# Mutating a nanobody against a DUF4312 family protein

The target was a DUF4312 family protein from Bacillota, possibly a single domain of it, and the binder was a 120-residue nanobody. All structures and binding effects described here are predictions rather than measurements, and they may be mistaken.

Target sequence: MYKELKHTLSLRGTGESKERAFNDVFSQIKPLVAKTFSNIVLQIEPQEVEVVSAIETSYTEKFLGILFPRKRIRYDIAVNITVRLRMIDMTEIQFEKRNEELSTVQRVLRMQ

Starting nanobody: DVQLVESGGGLVQAGGSLGLSCAASGTNSFTLRVGWYRQAPGKQREMVATSWFGFPPKYADSAKGRFTISRDNAKNTVYLQMNSLKPEDTAVYYCNYLLSLPAGYLEDYWGQGTQVTVSS

The predicted pose of the binder on its target:
């Protein structure tokens, strides 16, 4: 029923500041955990972060195609994040099986 | 060089309040996690509060409801507000920063510690 486990996620993030790049990574954790596990997730707690790559890219952006060039900076990170998950394992919940039968008349009426 | 300067420690009566601060200087590195730890005489250092960037803080059971960690990223400063202090909170309090260094390295930095003494 209740279980705890550690799970490592490999995520990539990008942003115009280091803060935004890390926020981009962290915002993906909850959706990814929900997609990966069929369990009800009660809590996600970060334990460790390993930065696999961190790249600062400078480029020039031109307004109107050729005018008013601007220097822009992009940060791209790839990280492995270890989280502790506290969950309810729904596969261990036993549901009482019930069968509701409709009369022949009821089935015909619903088919129409 | 990264320097952590704790302040705000001192002597306080039981039931009182105290605010600690820890300012980091000598770095432009992004702070990924901050924390407060404490060590009473003859005991092991223990976590009091930690906060990963983008996540709610985590507290030791002994601190929940009484202590609040906060951070000001613009000033690169972390705070610990301690309320309803008890004599068993007497310890040296250490701040901790986990910094994202150039080339993607992560490194922990520790303050020198500040003494908090709670008299009965």
């Amino acid at each position: 029923m209740y279980k705890e486990l550690k799970h490592t996620l490999s995520l990539r993030g990008t942003g115009e500041s280091k803060e935004r790049a890390f926020n981009d990574v962290f915002s993906q954790i909850k959706p990814l955990v929900a997609k990966t596990f069929s369990n009800i997730v009660l809590q996600i707690e970060p334990q460790e972060v390993e930065v696999v790559s961190a790249i600062e890219t400078s480029y020039t952006e031109k307004f109107l195609g050729i005018l008013f060039p601007r220097k822009r900076i992009r940060y791209d990170i790839a990280v492995n994040i270890t989280v502790r998950l506290r969950m309810i394992d729904m596969t261990e919940i036993q549901f009482e099986k019930r069968n509701e039968e409709l009369s022949t008349v009821q089935r015909v009426l619903r088919m129409q | 060089d990264v320097q952590l300067v704790e302040s705000g420690g001192g002597l306080v009566q039981a039931g009182g309040s105290l605010g600690l601060s820890c300012a980091a200087s000598g770095t432009n590195s992004f702070t990924l996690r901050v924390g407060w730890y404490r060590q009473a005489p003859g005991k092991q250092r223990e976590m009091v509060a930690t906060s990963w960037f983008g996540f709610p803080p985590k507290y030791a059971d002994s601190a929940k409801g009484r202590f609040t960690i906060s951070r000001d990223n613009a000033k690169n400063t972390v705070y610990l507000q301690m309320n309803s202090l008890k004599p068993e909170d007497t310890a040296v309090y250490y701040c901790n920063y986990l910094l994202s260094l150039p080339a993607g390295y992560l490194e922990d930095y520790w303050g020198q510690g500040t003494q908090v003494t709670v008299s009965s």

Residues are numbered sequentially along each chain, not by an antibody scheme. The starting design sat across a helix and a neighboring strand of the target. From CDR1, Phe30 lay against the target's Glu19 and Phe22, while Leu32 reached Phe22, Phe26 and Val49. From CDR2, Phe53 met Asn23 and Phe26, and Phe55 met Ile29 and Pro46. Trp52 covered the strand at Pro46, Gln47 and Val49 and hydrogen-bonded to the Pro46 backbone. The nanobody's Lys58 formed a salt bridge with the target's Glu45, close to the positive charge of Arg84. In CDR3, Leu106 rested on the target's Val49 and Val51.

Each candidate carried one or two mutations and was compared with the template, meaning the best design up to that point.

1. F55I scored below the starting design. Phe55 in CDR2 had lain against the target's Ile29 and Pro46, where helix meets strand, and with isoleucine the complex could not be modelled reliably. Isoleucine is also hydrophobic, but it probably lacks the reach and flat face of the ring.

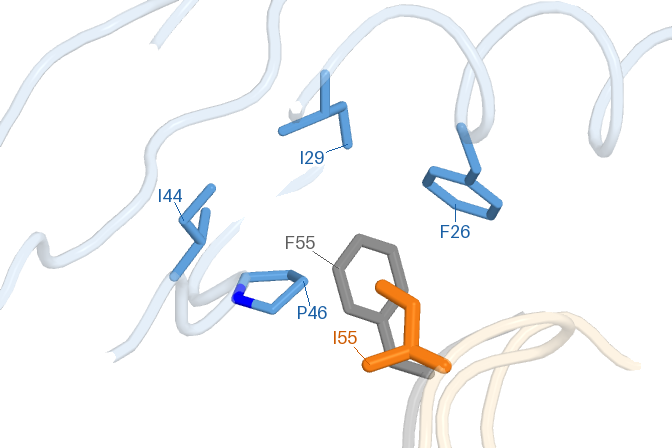
F55I beside the target's Phe26, Ile29, Ile44 and Pro46, with the old side chain in gray, the new one in orange and target residues in blue. In every panel, a dashed line is a polar contact in that particular model; the text follows the consensus of the predictions, so the two can differ.

2. F30Y was computed to be unfavorable. The CDR1 phenylalanine had touched Glu19 and Phe22 on the target helix, whereas the tyrosine version had no dependable placement. The only addition was a hydroxyl, so the site may lack room or a hydrogen-bond partner for it.

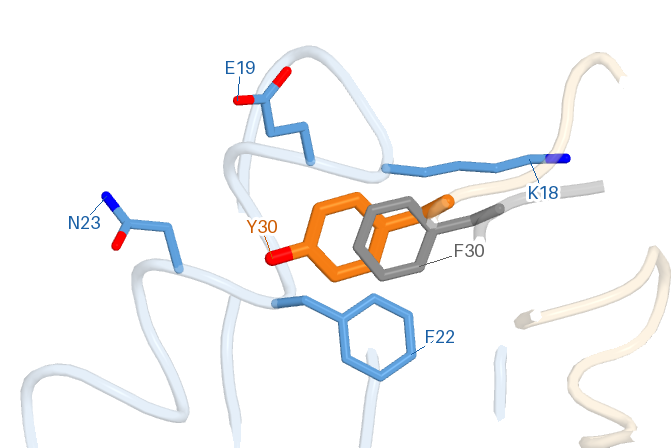
F30Y with the target's Lys18, Glu19, Phe22 and Asn23.

3. L106V scored above the starting design and became the template. In CDR3, leucine had touched the target's Val49 and Val51, while the shorter valine kept only Val51. The nanobody's Leu32 also lost touch with the target's Phe26. Lost contacts do not explain a gain, though a compact side chain may let the loop settle more comfortably against the strand.

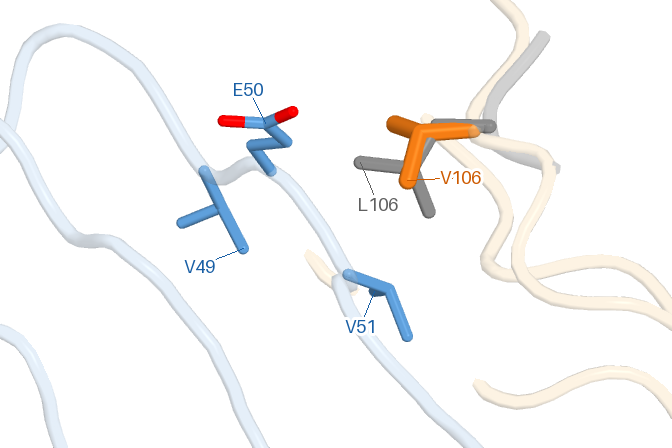
L106V next to the target's Val49, Glu50 and Val51.

4. F30L with K58W scored far below the template. Phe30 had been touching the target's Lys18, Glu19 and Phe22, and Lys58 in CDR2 had paired with Glu45. The candidate's position on the target was uncertain. It gave up both an aromatic ring and a salt bridge, and this comparison could not divide the blame.

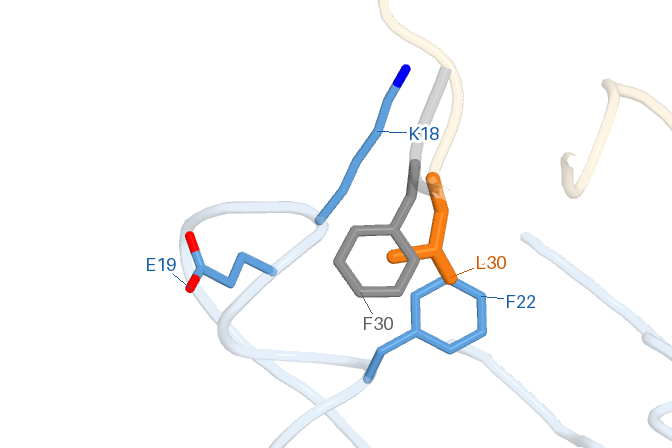
F30L overlaid on the template's pose, near the target's Lys18, Glu19 and Phe22.

5. L32F with G104E was computed to be favorable, and both mutations were carried forward. Leu32 had touched the target's Phe22 and Val49, and the larger ring added Phe26 and Val51, spanning the hydrophobic surface between helix and strand. In CDR3, Gly104 had only grazed the target's Val51, whereas glutamate lay along Val51 and Ser53 and hydrogen-bonded to the Ala54 backbone. The nanobody's Phe30 lost Lys18, and its Phe53 lost a contact with Glu19. Better filling and the new hydrogen bond were both plausible sources of the gain.

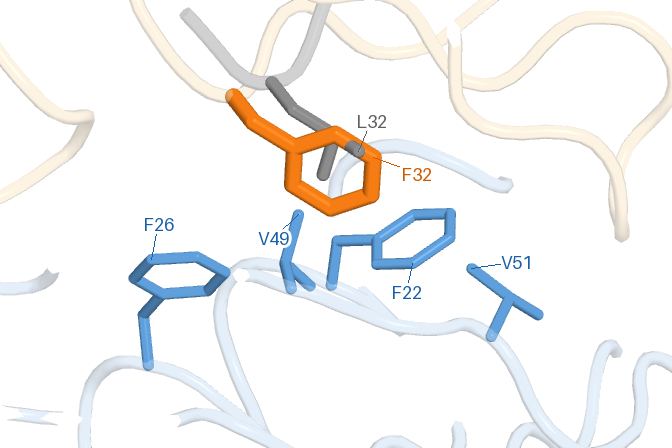
L32F among the target's Phe22, Phe26, Val49 and Val51.

6. F32I with W52R came out strongly unfavorable in the calculation. Phe32 had bridged helix and strand, while Trp52 had covered the target from Pro46 to Val49 and hydrogen-bonded to its backbone. No trustworthy complex emerged for the candidate. Shrinking one central ring and replacing another with a flexible, charged chain could each have disrupted the interface.

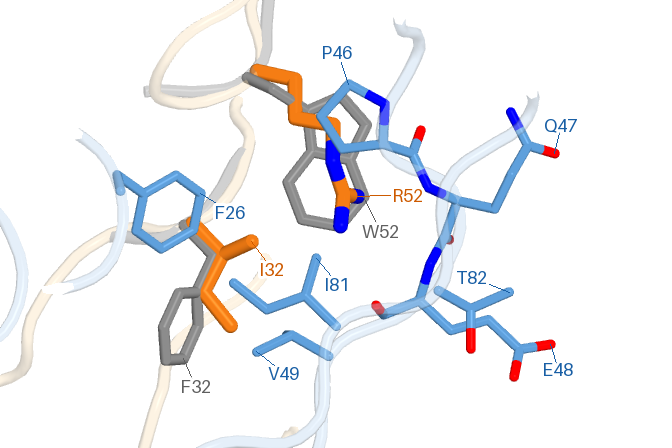
W52R and F32I superimposed on the template's pose, with the target's Phe26, Pro46, Gln47, Glu48 and Val49.

7. V106I scored below the template. Isoleucine touched the target's Val49 and Glu50 as well as the Val51 that valine had met. However, the nanobody's Glu104 shifted, trading its Ser53 contact and its hydrogen bond to Ala54 for a simple contact with Ala54. The extra bulk seems to have cost a specific interaction nearby.

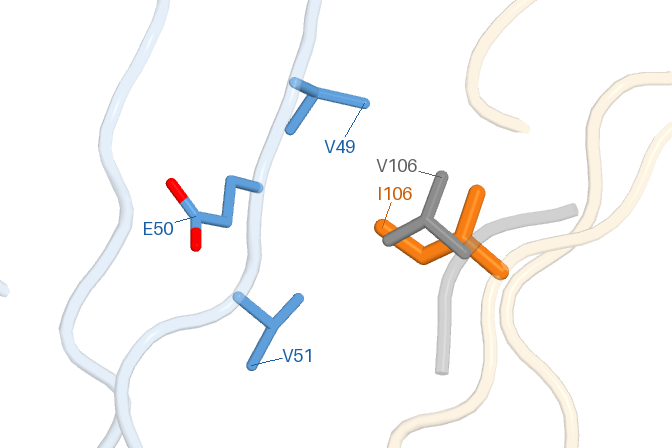
V106I alongside the target's Val49, Glu50 and Val51.

8. F55Y scored well below the template. Phe55 had been nestled among the target's Ile29, Lys30, Ile44 and Pro46, and the tyrosine candidate could not be placed with confidence. A hydroxyl may be costly to bury in this largely nonpolar spot. Together with F55I, this suggested a need for a ring without a polar tip.

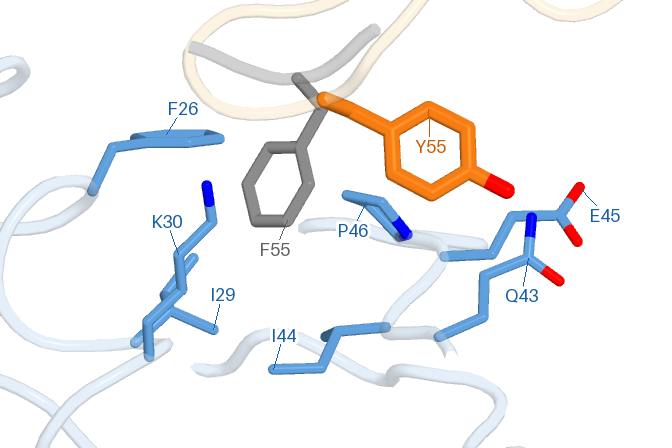
F55Y laid over the template's pose, near the target's Ile29, Lys30, Ile44 and Pro46.

9. N28Q with F32Y was computed to be very unfavorable. Asn28 in CDR1 had hydrogen-bonded to the target's Lys18 through its backbone, and Phe32 had sat among Phe22, Phe26, Val49 and Val51. The candidate yielded no reliable binding geometry. Glutamine retains the same backbone groups, making a hydroxyl in the hydrophobic center the likelier problem, but the pairing left this unresolved.

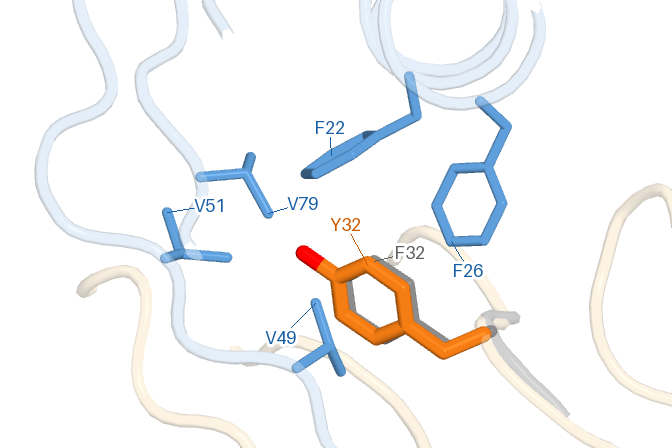
F32Y on the template's pose, surrounded by the target's Phe22, Phe26, Val49, Val51 and Val79.

10. F30L on its own scored far below the template. The ring had rested on the target's Glu19 and Phe22, and with leucine the predicted arrangement was again uncertain. This mutation could therefore have accounted for candidate 4 without K58W. Since tyrosine had also fared poorly, the site appeared to favor a flat, wholly nonpolar ring.

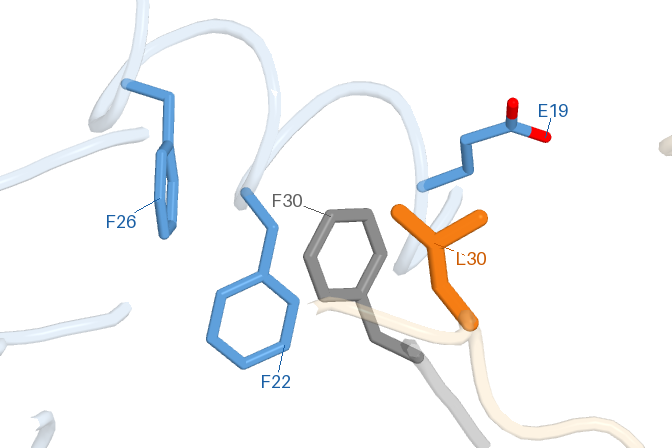
F30L set onto the template's pose, beside the target's Glu19, Phe22 and Phe26.

11. Y105R was computed to be favorable and joined the template. Neither tyrosine nor arginine at this CDR3 position made a lasting contact with the target, so the interface offered no direct explanation. An effect on loop shape or overall charge was possible.

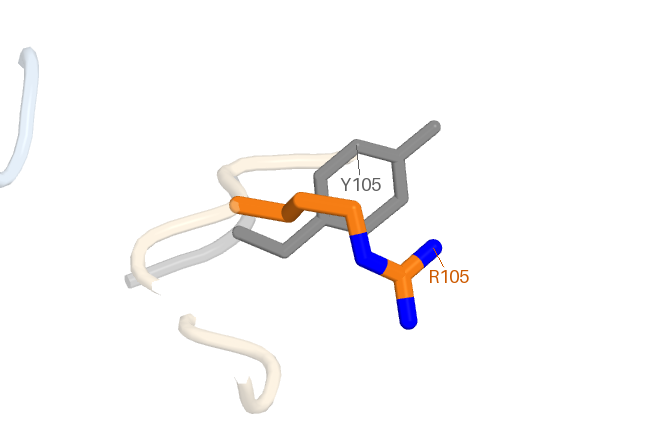
Y105R, with no target residue near enough to be drawn.

12. F32H scored far below the template. Phenylalanine had contacted the target's Phe22, Phe26, Val49 and Val51, while histidine gave no convincing model of the complex. Histidine is aromatic but smaller and polar, and these neighbors offer no side-chain partners for its nitrogens. This single mutation supported the case for a large nonpolar ring at position 32.

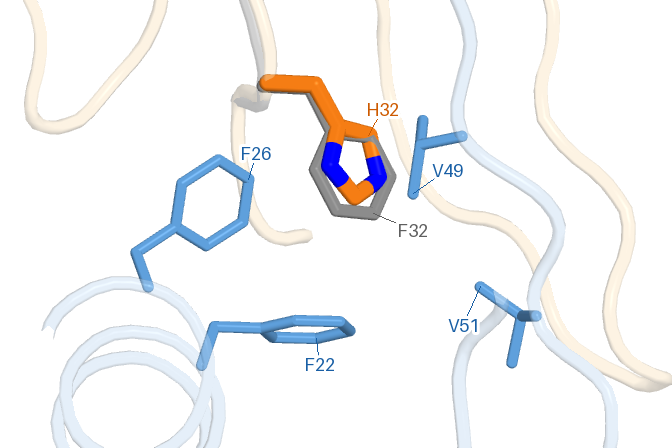
F32H overlaid on the template's pose, amid the target's Phe22, Phe26, Val49 and Val51.

13. F55L with E104R was computed to be highly unfavorable. Leucine kept the target's Pro46 but lost Ile29 and Ile44. Arginine kept Val51, lost Ser53 and hydrogen-bonded to the backbone of Val52 instead of Ala54. The nanobody's Ser100 and Val106 also came away from the target's Phe22 and Val51, respectively. The interface thinned at both ends, and either mutation may have been responsible.

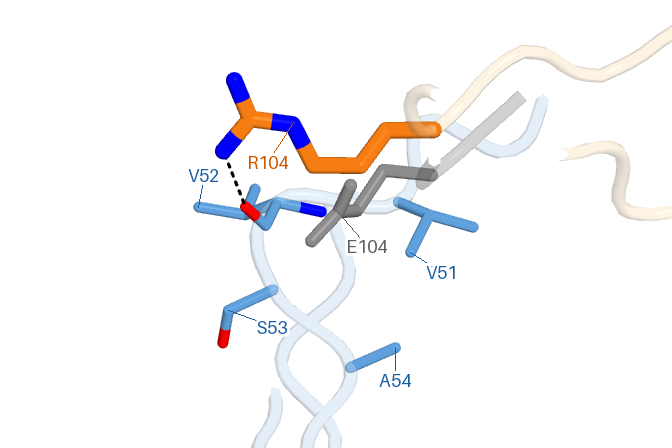
E104R along the target's Val51, Val52, Ser53 and Ala54.

14. N28D scored about level with the template and was not kept. Asn28 had only brushed the target's Lys18, and aspartate formed a salt bridge with it. At the edge of an interface, such a pair may gain little over leaving both charges in water.

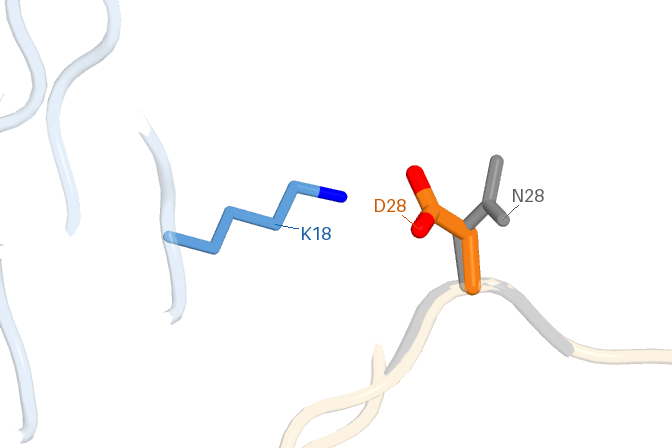
N28D and the target's Lys18.

15. D108N was computed to be roughly neutral, so the template stayed as it was. Neither side chain at this CDR3 position engaged the target consistently. The nanobody's Trp52 picked up a contact with the target's Phe26, to no evident benefit.

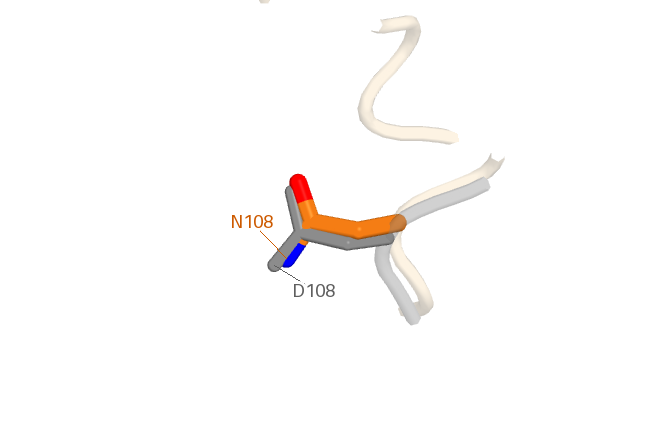
D108N, shown without target residues because none lies close by.

16. F32I with F53W scored far below the template. Ile32 retained the target's Phe26 and Val49 but lost Phe22 and Val51. In CDR2, Phe53 had lain against Asn23 and Phe26, while tryptophan touched Glu19 and Phe26 and hydrogen-bonded to Asn23. Poorer filling at the center may have outweighed the new bond, although the bulkier tryptophan could itself have been harmful.

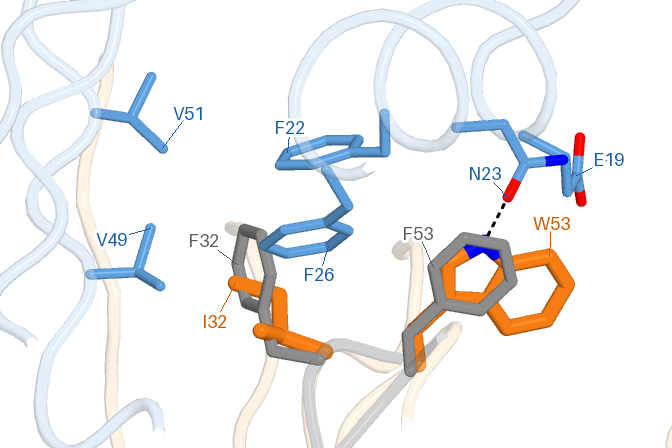
F32I and F53W with the target's Glu19, Phe22, Asn23, Phe26, Val49 and Val51.

17. S100G was computed to be strongly unfavorable. Ser100 in CDR3 had touched the target's Phe22, and glycine made no persistent contact. The nanobody's Phe53 gained a contact with Glu19. Removing even this small side chain may have left a gap, and glycine may also have loosened the loop.

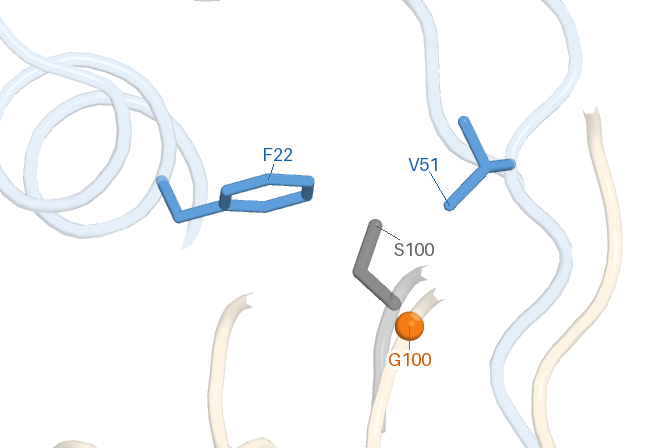
S100G near the target's Phe22 and Val51.

18. V106M landed far below the template in score. Valine had sat against the target's Val51, whereas the methionine candidate had no well-defined pose. Leucine, isoleucine and methionine had now each ranked behind valine, suggesting that this spot had little room for a longer side chain.

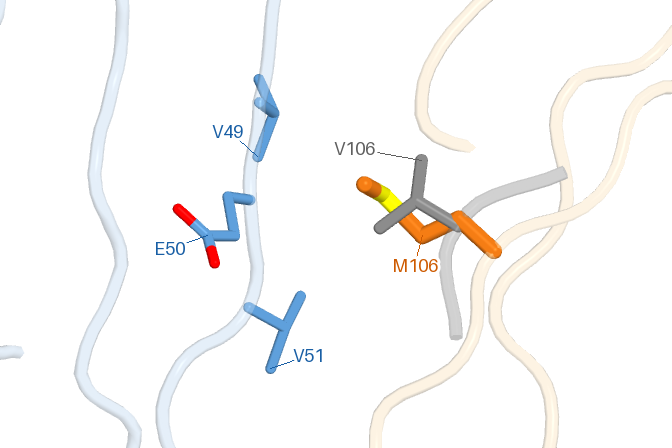
V106M placed on the template's pose, by the target's Val49, Glu50 and Val51.

The best design overall was candidate 11, carrying L32F, G104E, Y105R and L106V. It scored far above the start, and its interface was predicted with confidence.

Final nanobody: DVQLVESGGGLVQAGGSLGLSCAASGTNSFTFRVGWYRQAPGKQREMVATSWFGFPPKYADSAKGRFTISRDNAKNTVYLQMNSLKPEDTAVYYCNYLLSLPAERVEDYWGQGTQVTVSS

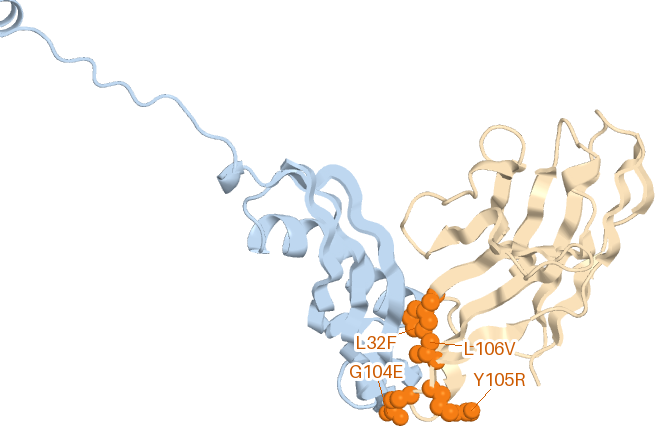
The whole final complex, with the target in pale blue, the nanobody in pale orange and the side chains that differ from the start as orange spheres.

For this target, the predictions favored nonpolar rings spread across the helix and strand. The nanobody's Phe32 filled the center among the target's Phe22, Phe26, Val49 and Val51, with Phe30 against Glu19 and Phe22 on one side and Phe55 against Ile29, Ile44 and Pro46 on the other. The binder's Trp52, Phe53 and Lys58 completed that surface, though they were only mutated in pairs, leaving their individual needs unsettled.

In CDR3, the predictions favored a small serine at 100 against the target's Phe22, a compact valine at 106 against Val51 and, for unclear reasons, arginine at 105. Glutamate at 104, reaching the target's Ala54 backbone, belonged to the favored design but was never tested alone.

The changes to avoid, by these predictions, were polar rings or aliphatic side chains at 30, 32 and 55, glycine at 100 and anything longer than valine at 106. An added salt bridge to the target's Lys18 brought no computed advantage.